# Nanobody mutations against a Stappiaceae HIT-like protein

The target was a HIT-like (histidine triad) protein from Stappiaceae, and the binder was a 116-residue nanobody.

Target sequence: MSKCVFCEIAEGRLEPDAKVYENESVIAFFDRGAIAPYHTLVVPKRHSTNIFDIHEDDLIAVTRAIKHICLMYKERLGIADIQIVSSNGKEAQQDAFHTHFHVVPRHKGDGQDIVWTPDPTLSAKNEEFLARLNGT

Starting nanobody: QVQLQESGGGLVQPGGSLRLSCAASGDISRFAIMGWYRQSPGKQRELVATIFSKGYTYHVYSVKGRFTISRENAKNAWYLQMNSLKPEDTGVYYCHAEESPDDDSWGQGTQVTVSS

This is the structural model for those sequences.
């Protein structure tokens, strides 16, 4: 039993509003929760939850499709400023549990800036962080 | 575990309308995904419509334009407005909610029968 909207789209049982790209492994369509004109979801057809369980061949196919779509948007629409975002895990704000990538065109004053607050104490700890990562 | 309870099913003639309600025992703002599924006799349960925490919705092609999913966070409930009902819409309708991939809940189901 499929609980996944994106699986239903991939299987052809649910139509997206506007399909912009499709091949044997990937489908891309406009996001109904769009924050910008041409805000696009790029989705592998085979189910996976996120980066931690996607098959590598599917990730490669998605990445190629993203580049194709971005070049198409630049050539046809003059869009030259794009953020590519994937959220993996609830604490990283994942809210659809099928791997997907956002292609989000940006423009000056659109109000959609991602604002990070740097912590200047962290770079001094990078040797400690690396040792933890490597088990030393 | 949140408990989900459907209501609003029944017998209706073709072309008629029903409104299903799903009442949750807790705060629905914590759910990433809320939805409606249906199961006809001898078939697998299938998706009908979904509403995401951000408010956007999806409806399967066979119900698009006829059914509308909506929610009321203040009442901890979501709904399926079913218009222009057809005999093929007959089945048991289940509400579903998912907080994370491993933490989901189903209602017990409500019967919808469309026949003349």
């Amino acid at each position: 039993m499929s609980k996944c909207v994106f699986c239903e789209i991939a299987e052809g049982r649910l139509e997206p509003d506007a399909k912009v790209y499709e091949n044997e492994s990937v489908i891309a369509f406009f996001d109904r929760g769009a924050i910008a004109p041409y805000h696009t979801l790029v989705v592998p057809k085979r189910h996976s939850t996120n980066i931690f369980d996607i098959h590598e061949d599917d990730l490669i196919a998605v990445t190629r499709a993203i580049k194709h779509i971005c070049l198409m948007y630049k050539e046809r629409l003059g869009i030259a400023d794009i953020q590519i975002v994937s959220s993996n895990g609830k604490e990283a704000q994942q809210d659809a549990f099928h791997t997907h990538f956002h292609v989000v065109p940006r423009h000056k004053g659109d109000g959609q800036d991602i604002v990070w607050t740097p912590d200047p104490t962290l770079s001094a700890k990078n040797e400690e962080f690396l040792a933890r990562l490597n088990g030393t | 575990q949140v408990q989900l309870q459907e209501s609003g099913g029944g017998l209706v003639q073709p072309g008629g309308s029903l409104r299903l309600s799903c009442a949750a025992s807790g705060d629905i703002s914590r759910f990433a995904i809320m939805g409606w599924y249906r199961q006809s006799p001898g078939k697998q349960r299938e998706l009908v419509a979904t509403i995401f925490s951000k408010g956007y919705t999806y409806h399967v092609y066979s119900v698009k334009g006829r059914f509308t999913i909506s929610r009321e966070n203040a009442k901890n409930a979501w709904y399926l407005q079913m218009n222009s009902l057809k005999p093929e819409d007959t089945g048991v309708y289940y509400c579903h909610a998912e907080e994370s991939p491993d933490d989901d809940s189903w209602g017990q189901g409500t019967q919808v029968t469309v026949s003349s």

The site combined helical target residues (V5, F6, E8, I9), the strand residue F29 and several loops. These included the N-terminus, R13 and L14, R32 and G33, T49, K90, and the stretch from Q94 to F97. Numbering runs sequentially along each chain rather than following an antibody scheme.

All structures and binding effects here are computed predictions, not experimental results. Each mutant was built from and compared with the current lead, the best design up to that point. The first lead was the starting nanobody, which could not be placed reliably on the target.

## K54R

In simulations of the complex, the K54R mutant was predicted to bind more favorably than the starting design. The nanobody now took up a defined position, with R54 in CDR2 forming salt bridges to target D31 and D95. Lysine is also positive, so the gain probably came from arginine's longer reach and its flat guanidinium group, which can engage several oxygens at once. This mutant became the current lead.

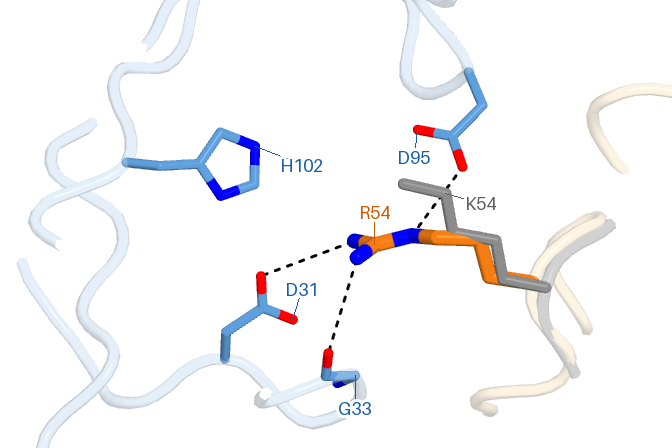
K54R near target D31, G33, D95 and H102, with the old side chain in gray, the new one in orange and target residues in blue. Throughout, dashed lines are the polar contacts of just the one model drawn; the text follows the consensus of the predictions, so the two can differ.

## R54G

Predicted binding after R54G was far worse than that of the current lead, and the model no longer settled on a pose. Glycine has no side chain to pair with target D31 and D95, and it may also have made CDR2 more flexible. R54 stayed.

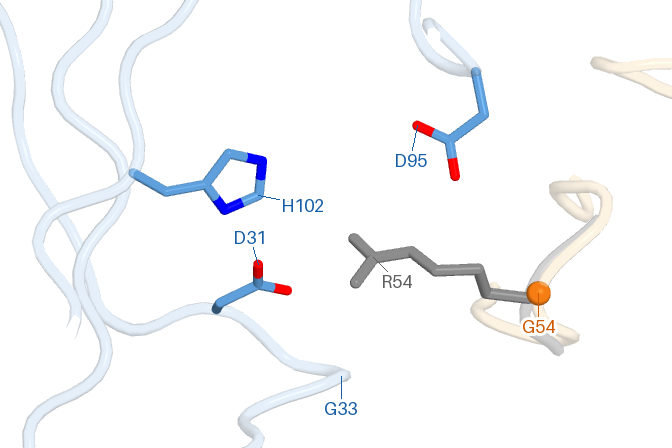
R54G with target D31, G33, D95 and H102.

## F52N

F52N left the nanobody a much weaker predicted binder, with no dependable placement. F52 in CDR2 had rested against target V5 and A96. Asparagine is smaller and polar, so it probably could not cover these nonpolar groups as the ring had. The lead kept F52.

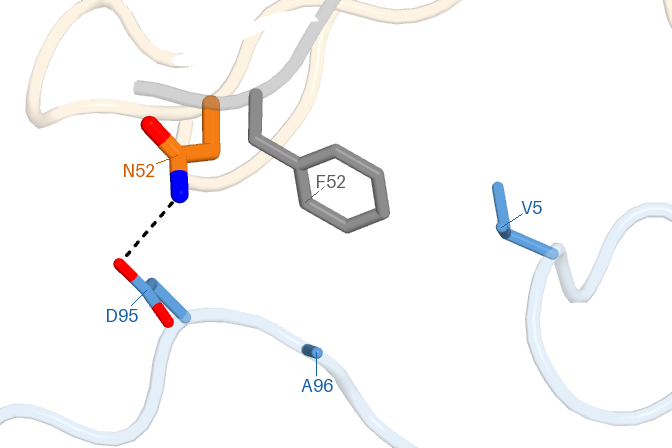
F52N beside target V5, D95 and A96.

## T50E, F52Y, Y56E and P101I

With T50E, F52Y, Y56E and P101I together, predicted binding deteriorated sharply and the pose became uncertain. In CDR2, T50 had touched target V5, F52 had covered V5 and A96, and Y56 had lain against R32 and G33. P101 in CDR3 had met target T49 and F97.

The new glutamates may have been costly, one beside a hydrophobic valine and the other near an already acidic region. No single mutation could be blamed, and none was kept.

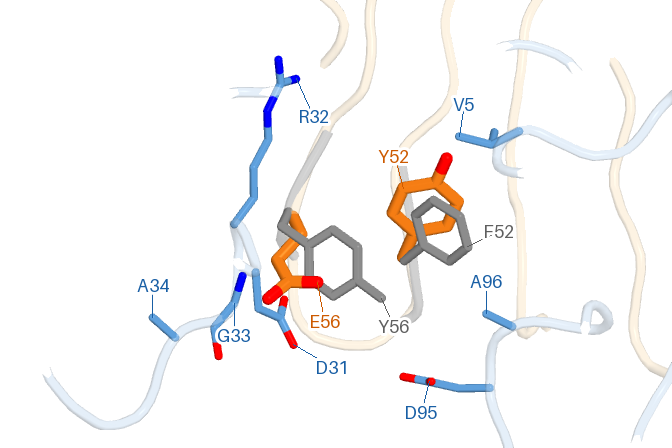
F52Y and Y56E laid onto the earlier design's pose, near target V5, R32, G33, D95 and A96.

## T57N, Y58Q, E99Y and D104Q

Grafting T57N, Y58Q, E99Y and D104Q onto the current lead greatly loosened its modelled grip, leaving no trustworthy pose. In CDR2, the T57 backbone had hydrogen-bonded to target R32, and Y58 had spanned target V5, I9, L14 and R32. In CDR3, E99 and D104 had formed salt bridges with target K90 and K3, respectively.

The mutant gave up a broad aromatic surface and both acidic side chains at once, so their contributions could not be separated. The lead was unchanged.

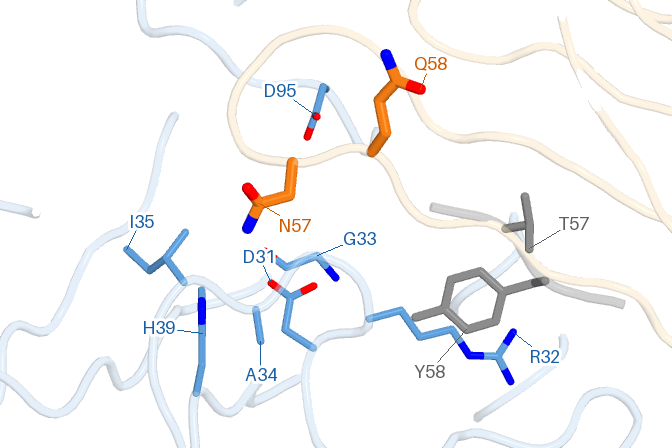
Y58Q and T57N laid onto the earlier design's pose, near target D31, R32, G33 and A34.

## I33Q

I33Q was predicted to help binding. I33 in CDR1 had leaned on target F97, whereas glutamine only grazed target K3 and D95. Elsewhere, the binder's F52 gained contact with target D95, and its E99 settled against target K90.

Losing a hydrophobic contact would not normally help. A polar side chain may have suited the charged neighbors better, or allowed the surrounding loops to sit closer. This mutant became the current lead.

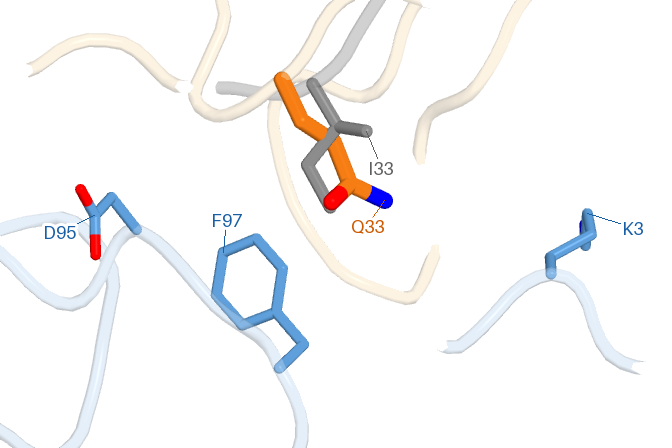
I33Q among target K3, D95 and F97.

## P101A

In simulations, the P101A mutant was predicted to bind about as favorably as the current lead. The smaller CDR3 residue still reached target F97 but no longer met T49. The binder's Y61 gained contact with target R13, while its S53 lost a hydrogen bond to target D95. The proline ring therefore seemed dispensable, but with no clear gain the lead kept it.

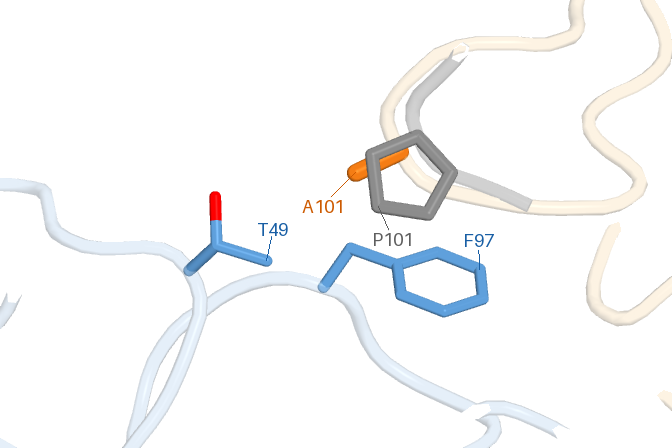
P101A next to target T49 and F97.

## A32S

Computed binding after A32S was on par with that of the current lead. Serine, only a hydroxyl larger than alanine, kept this CDR1 position against target D95 and F97. The binder's hydrogen bond to D95 shifted from S53 to Y56, and its Y37 picked up target M1. These changes apparently balanced out, and the mutation was not adopted here.

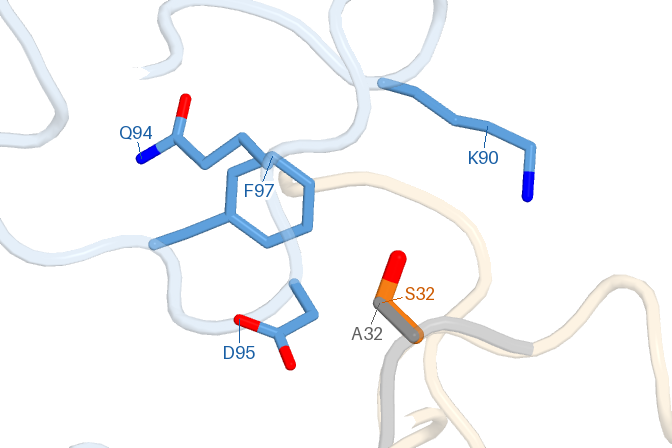
A32S with target K90, Q94, D95 and F97.

## T50L

T50L left the nanobody a weaker predicted binder. Both side chains at this CDR2 position touched target V5, and the binder's V60 gained contact with target L14. However, its Y37 lost contact with target K3, and its R54 lost a hydrogen bond to the backbone of target G33.

Leucine suits valine chemically, but its extra bulk may have nudged the nanobody away from other partners. T50 stayed.

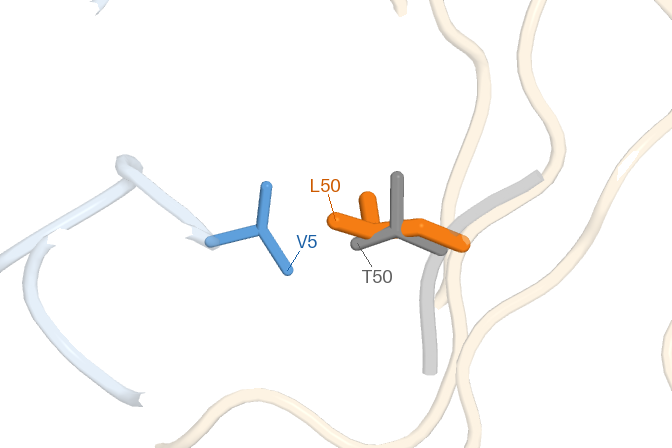
T50L beside target V5.

## Y58D

With Y58D, predicted binding fell steeply, and the complex could not be modelled reliably. The CDR2 tyrosine had covered target V5, I9 and L14 and lain alongside R32. Aspartate could in principle pair with that arginine, but a short, charged side chain was probably a poor match for the otherwise hydrophobic patch. The lead kept Y58.

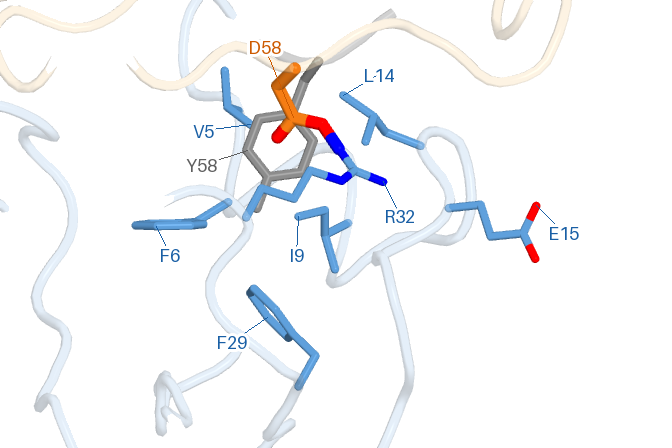
Y58D near target V5, F6, I9, L14, F29 and R32.

## R54A

Introducing R54A into the current lead loosened its modelled grip. Arginine had bridged to target D31 and D95 and hydrogen-bonded to the G33 backbone, while alanine only brushed D95. The pose survived, unlike with glycine, although that mutant had been built on an earlier lead. Both results suggested that the arginine side chain anchored CDR2, and it was retained.

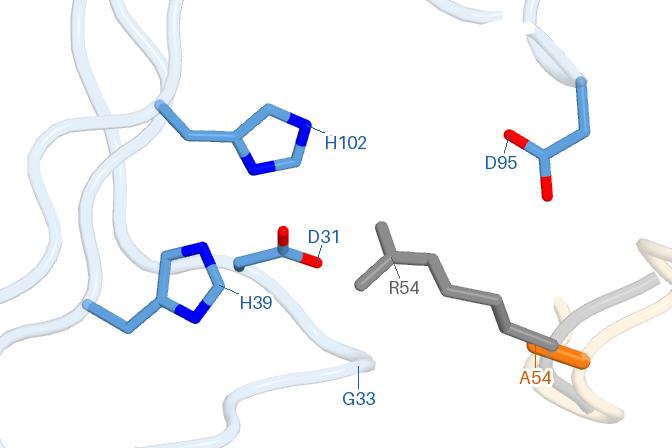
R54A with target D31, G33, H39, D95 and H102.

## A32V, Q33I, R54Y and P101A

The combination of A32V, Q33I, R54Y and P101A was predicted to hurt binding. V32 still met target D95 and F97, the restored I33 returned to F97, and A101 kept F97 but lost T49. Y54 made only slight contact with target D95, without arginine's salt bridges or its bond to G33.

The binder's L47 gained target V5 and E8, but its E46 lost target M1, and its F52 and S53 both lost D95. Undoing the earlier gains at positions 33 and 54 was a plausible cause, though neither was isolated here. The set was discarded.

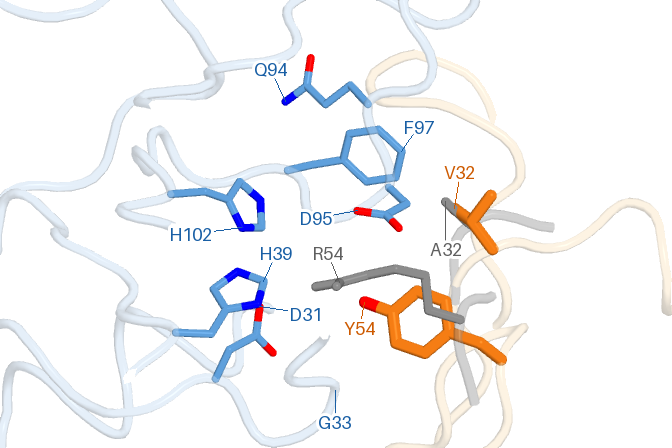
A32V and R54Y near target D31, G33, Q94, D95 and F97.

## R30K

In simulations, the R30K mutant was predicted to bind about as well as the current lead. Either side chain at this CDR1 position only skimmed target K90, and the sole other change was that the binder's E46 lost target M1. Exchanging positive residues at the edge of the interface seemed to matter little. R30 stayed.

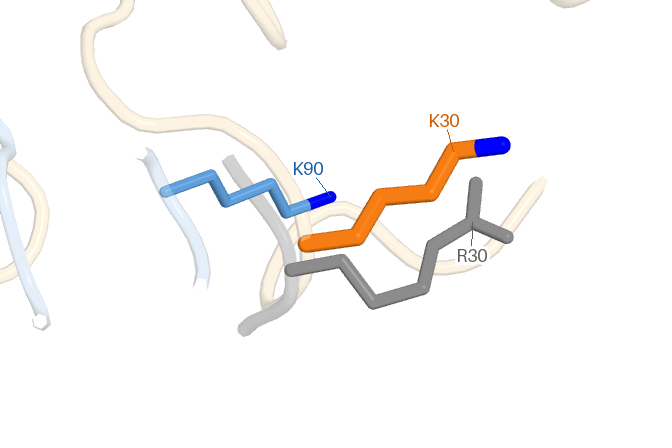
R30K near target K90.

## A32S, Q33I, R54K and Y56D

Predicted binding after A32S, Q33I, R54K and Y56D was far worse than that of the current lead, with no well-defined pose. A32S had been neutral alone. Q33I and R54K restored starting residues, giving up the glutamine near target K3 and D95 and the arginine bridging D31 and D95.

Y56D replaced the ring beside target R32 and G33 with a negative charge that nearby D31 might repel. Any of these could have contributed, and the lead was unchanged.

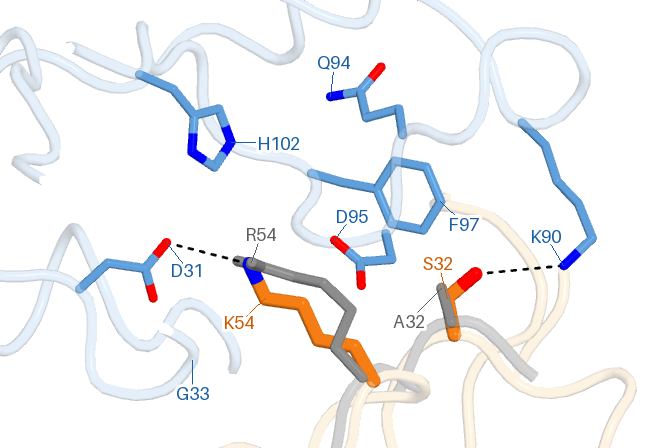
A32S and R54K with target D31, G33, Q94, D95 and F97.

## A32S, E98Q, P101A and D104E

Together, A32S, E98Q, P101A and D104E left the nanobody a much stronger predicted binder. S32 in CDR1 stayed against target D95 and F97. In CDR3, Q98 and A101 both kept contact with F97, though A101 did not reach T49. E104 gave up the salt bridge that aspartate had made with target K3 and only grazed M1.

The framework contacts also shifted. Y37 traded side-chain packing against target K3 for S2, L47 gained target V5 and E8, and E46 lost target M1. In CDR2, S53 lost its hydrogen bond to target D95.

A32S and P101A had each been neutral alone, which pointed to E98Q, D104E or a joint effect. Removing a negative charge beside target F97 might have helped, but the contacts did not clearly explain so large a gain. All four mutations were carried into the new lead.

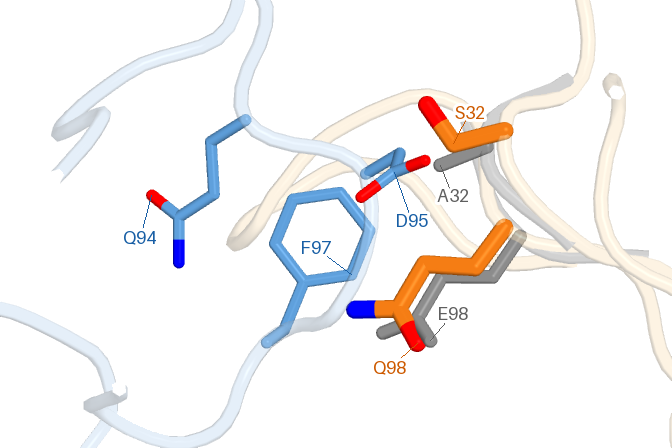
A32S and E98Q beside target Q94, D95 and F97.

## T50H

With T50H, predicted binding deteriorated sharply. Histidine still touched target V5, and no other contact changed, so the contacts did not account for the drop. Taken with T50L, the result suggested that this CDR2 position had little room for anything larger than threonine. T50 was retained.

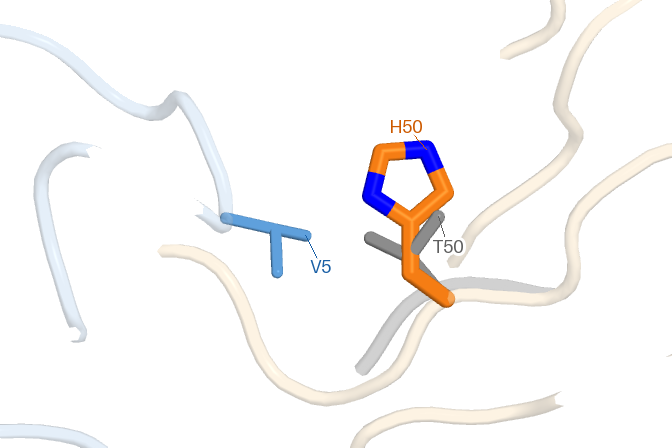
T50H next to target V5.

## Y58H

Grafting Y58H onto the current lead greatly loosened its modelled grip. Tyrosine had reached target V5, L14 and R32 in this lead, whereas histidine met only V5. The binder's K64 also came close to target R32, a potentially repulsive pairing. The smaller, more polar ring was apparently unable to span the patch, and Y58 stayed.

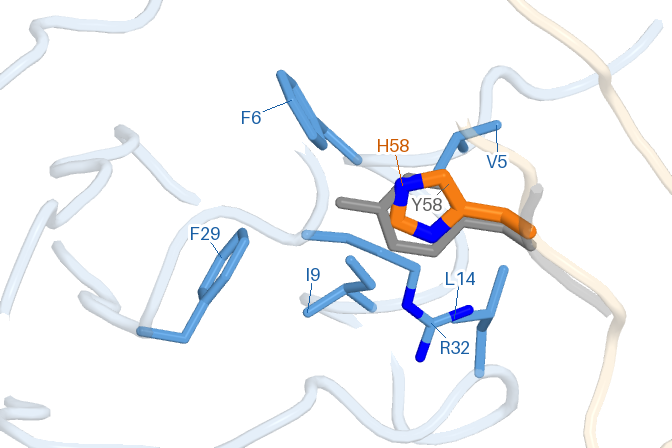
Y58H among target V5, F6, I9, L14, F29 and R32.

## Final design

The best design overall carried A32S, I33Q, K54R, E98Q, P101A and D104E. It was predicted to bind far better than the starting nanobody, and its interface was modelled with moderate confidence.

Final nanobody: QVQLQESGGGLVQPGGSLRLSCAASGDISRFSQMGWYRQSPGKQRELVATIFSRGYTYHVYSVKGRFTISRENAKNAWYLQMNSLKPEDTGVYYCHAQESADDESWGQGTQVTVSS

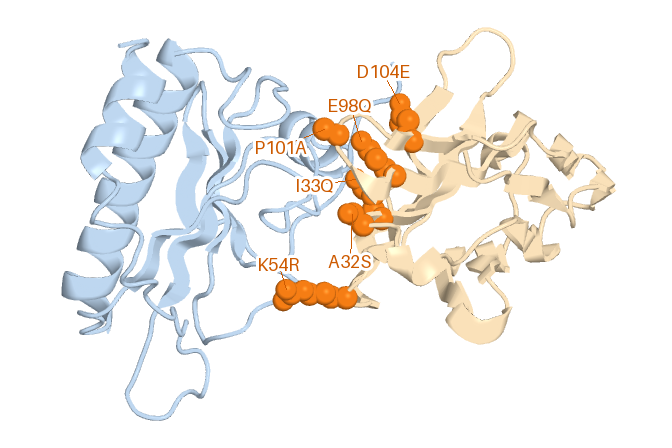
The final complex, with the target in pale blue, the binder in pale orange and the side chains that differ from the start as orange spheres.

## What the target wanted from a binder

The predictions favored large aromatic side chains in CDR2: F52 over target V5 and A96, and Y58 across target V5, L14 and R32. The compact T50 suited the space beside V5. Y56 and the T57 backbone also engaged target R32, although neither position was mutated alone.

Arginine was the preferred residue at binder position 54. Its salt bridges to target D31 and D95 appeared in earlier leads, though they were not among the final model's main contacts. At position 33, glutamine was favored over isoleucine.

Around target F97, the best design used small or uncharged polar residues (S32, Q98 and A101), while its E99 paired with target K90. Framework residues Y37, L47, Y61 and W106 extended the interface toward the target's N-terminus, E8 and R13.

The predictions argued against added bulk at binder position 50, smaller polar or charged replacements at 52 and 58, and removal of the arginine at 54. Every mutant that put a new acidic residue into CDR2 was also predicted to bind far worse, although only Y58D tested this in isolation.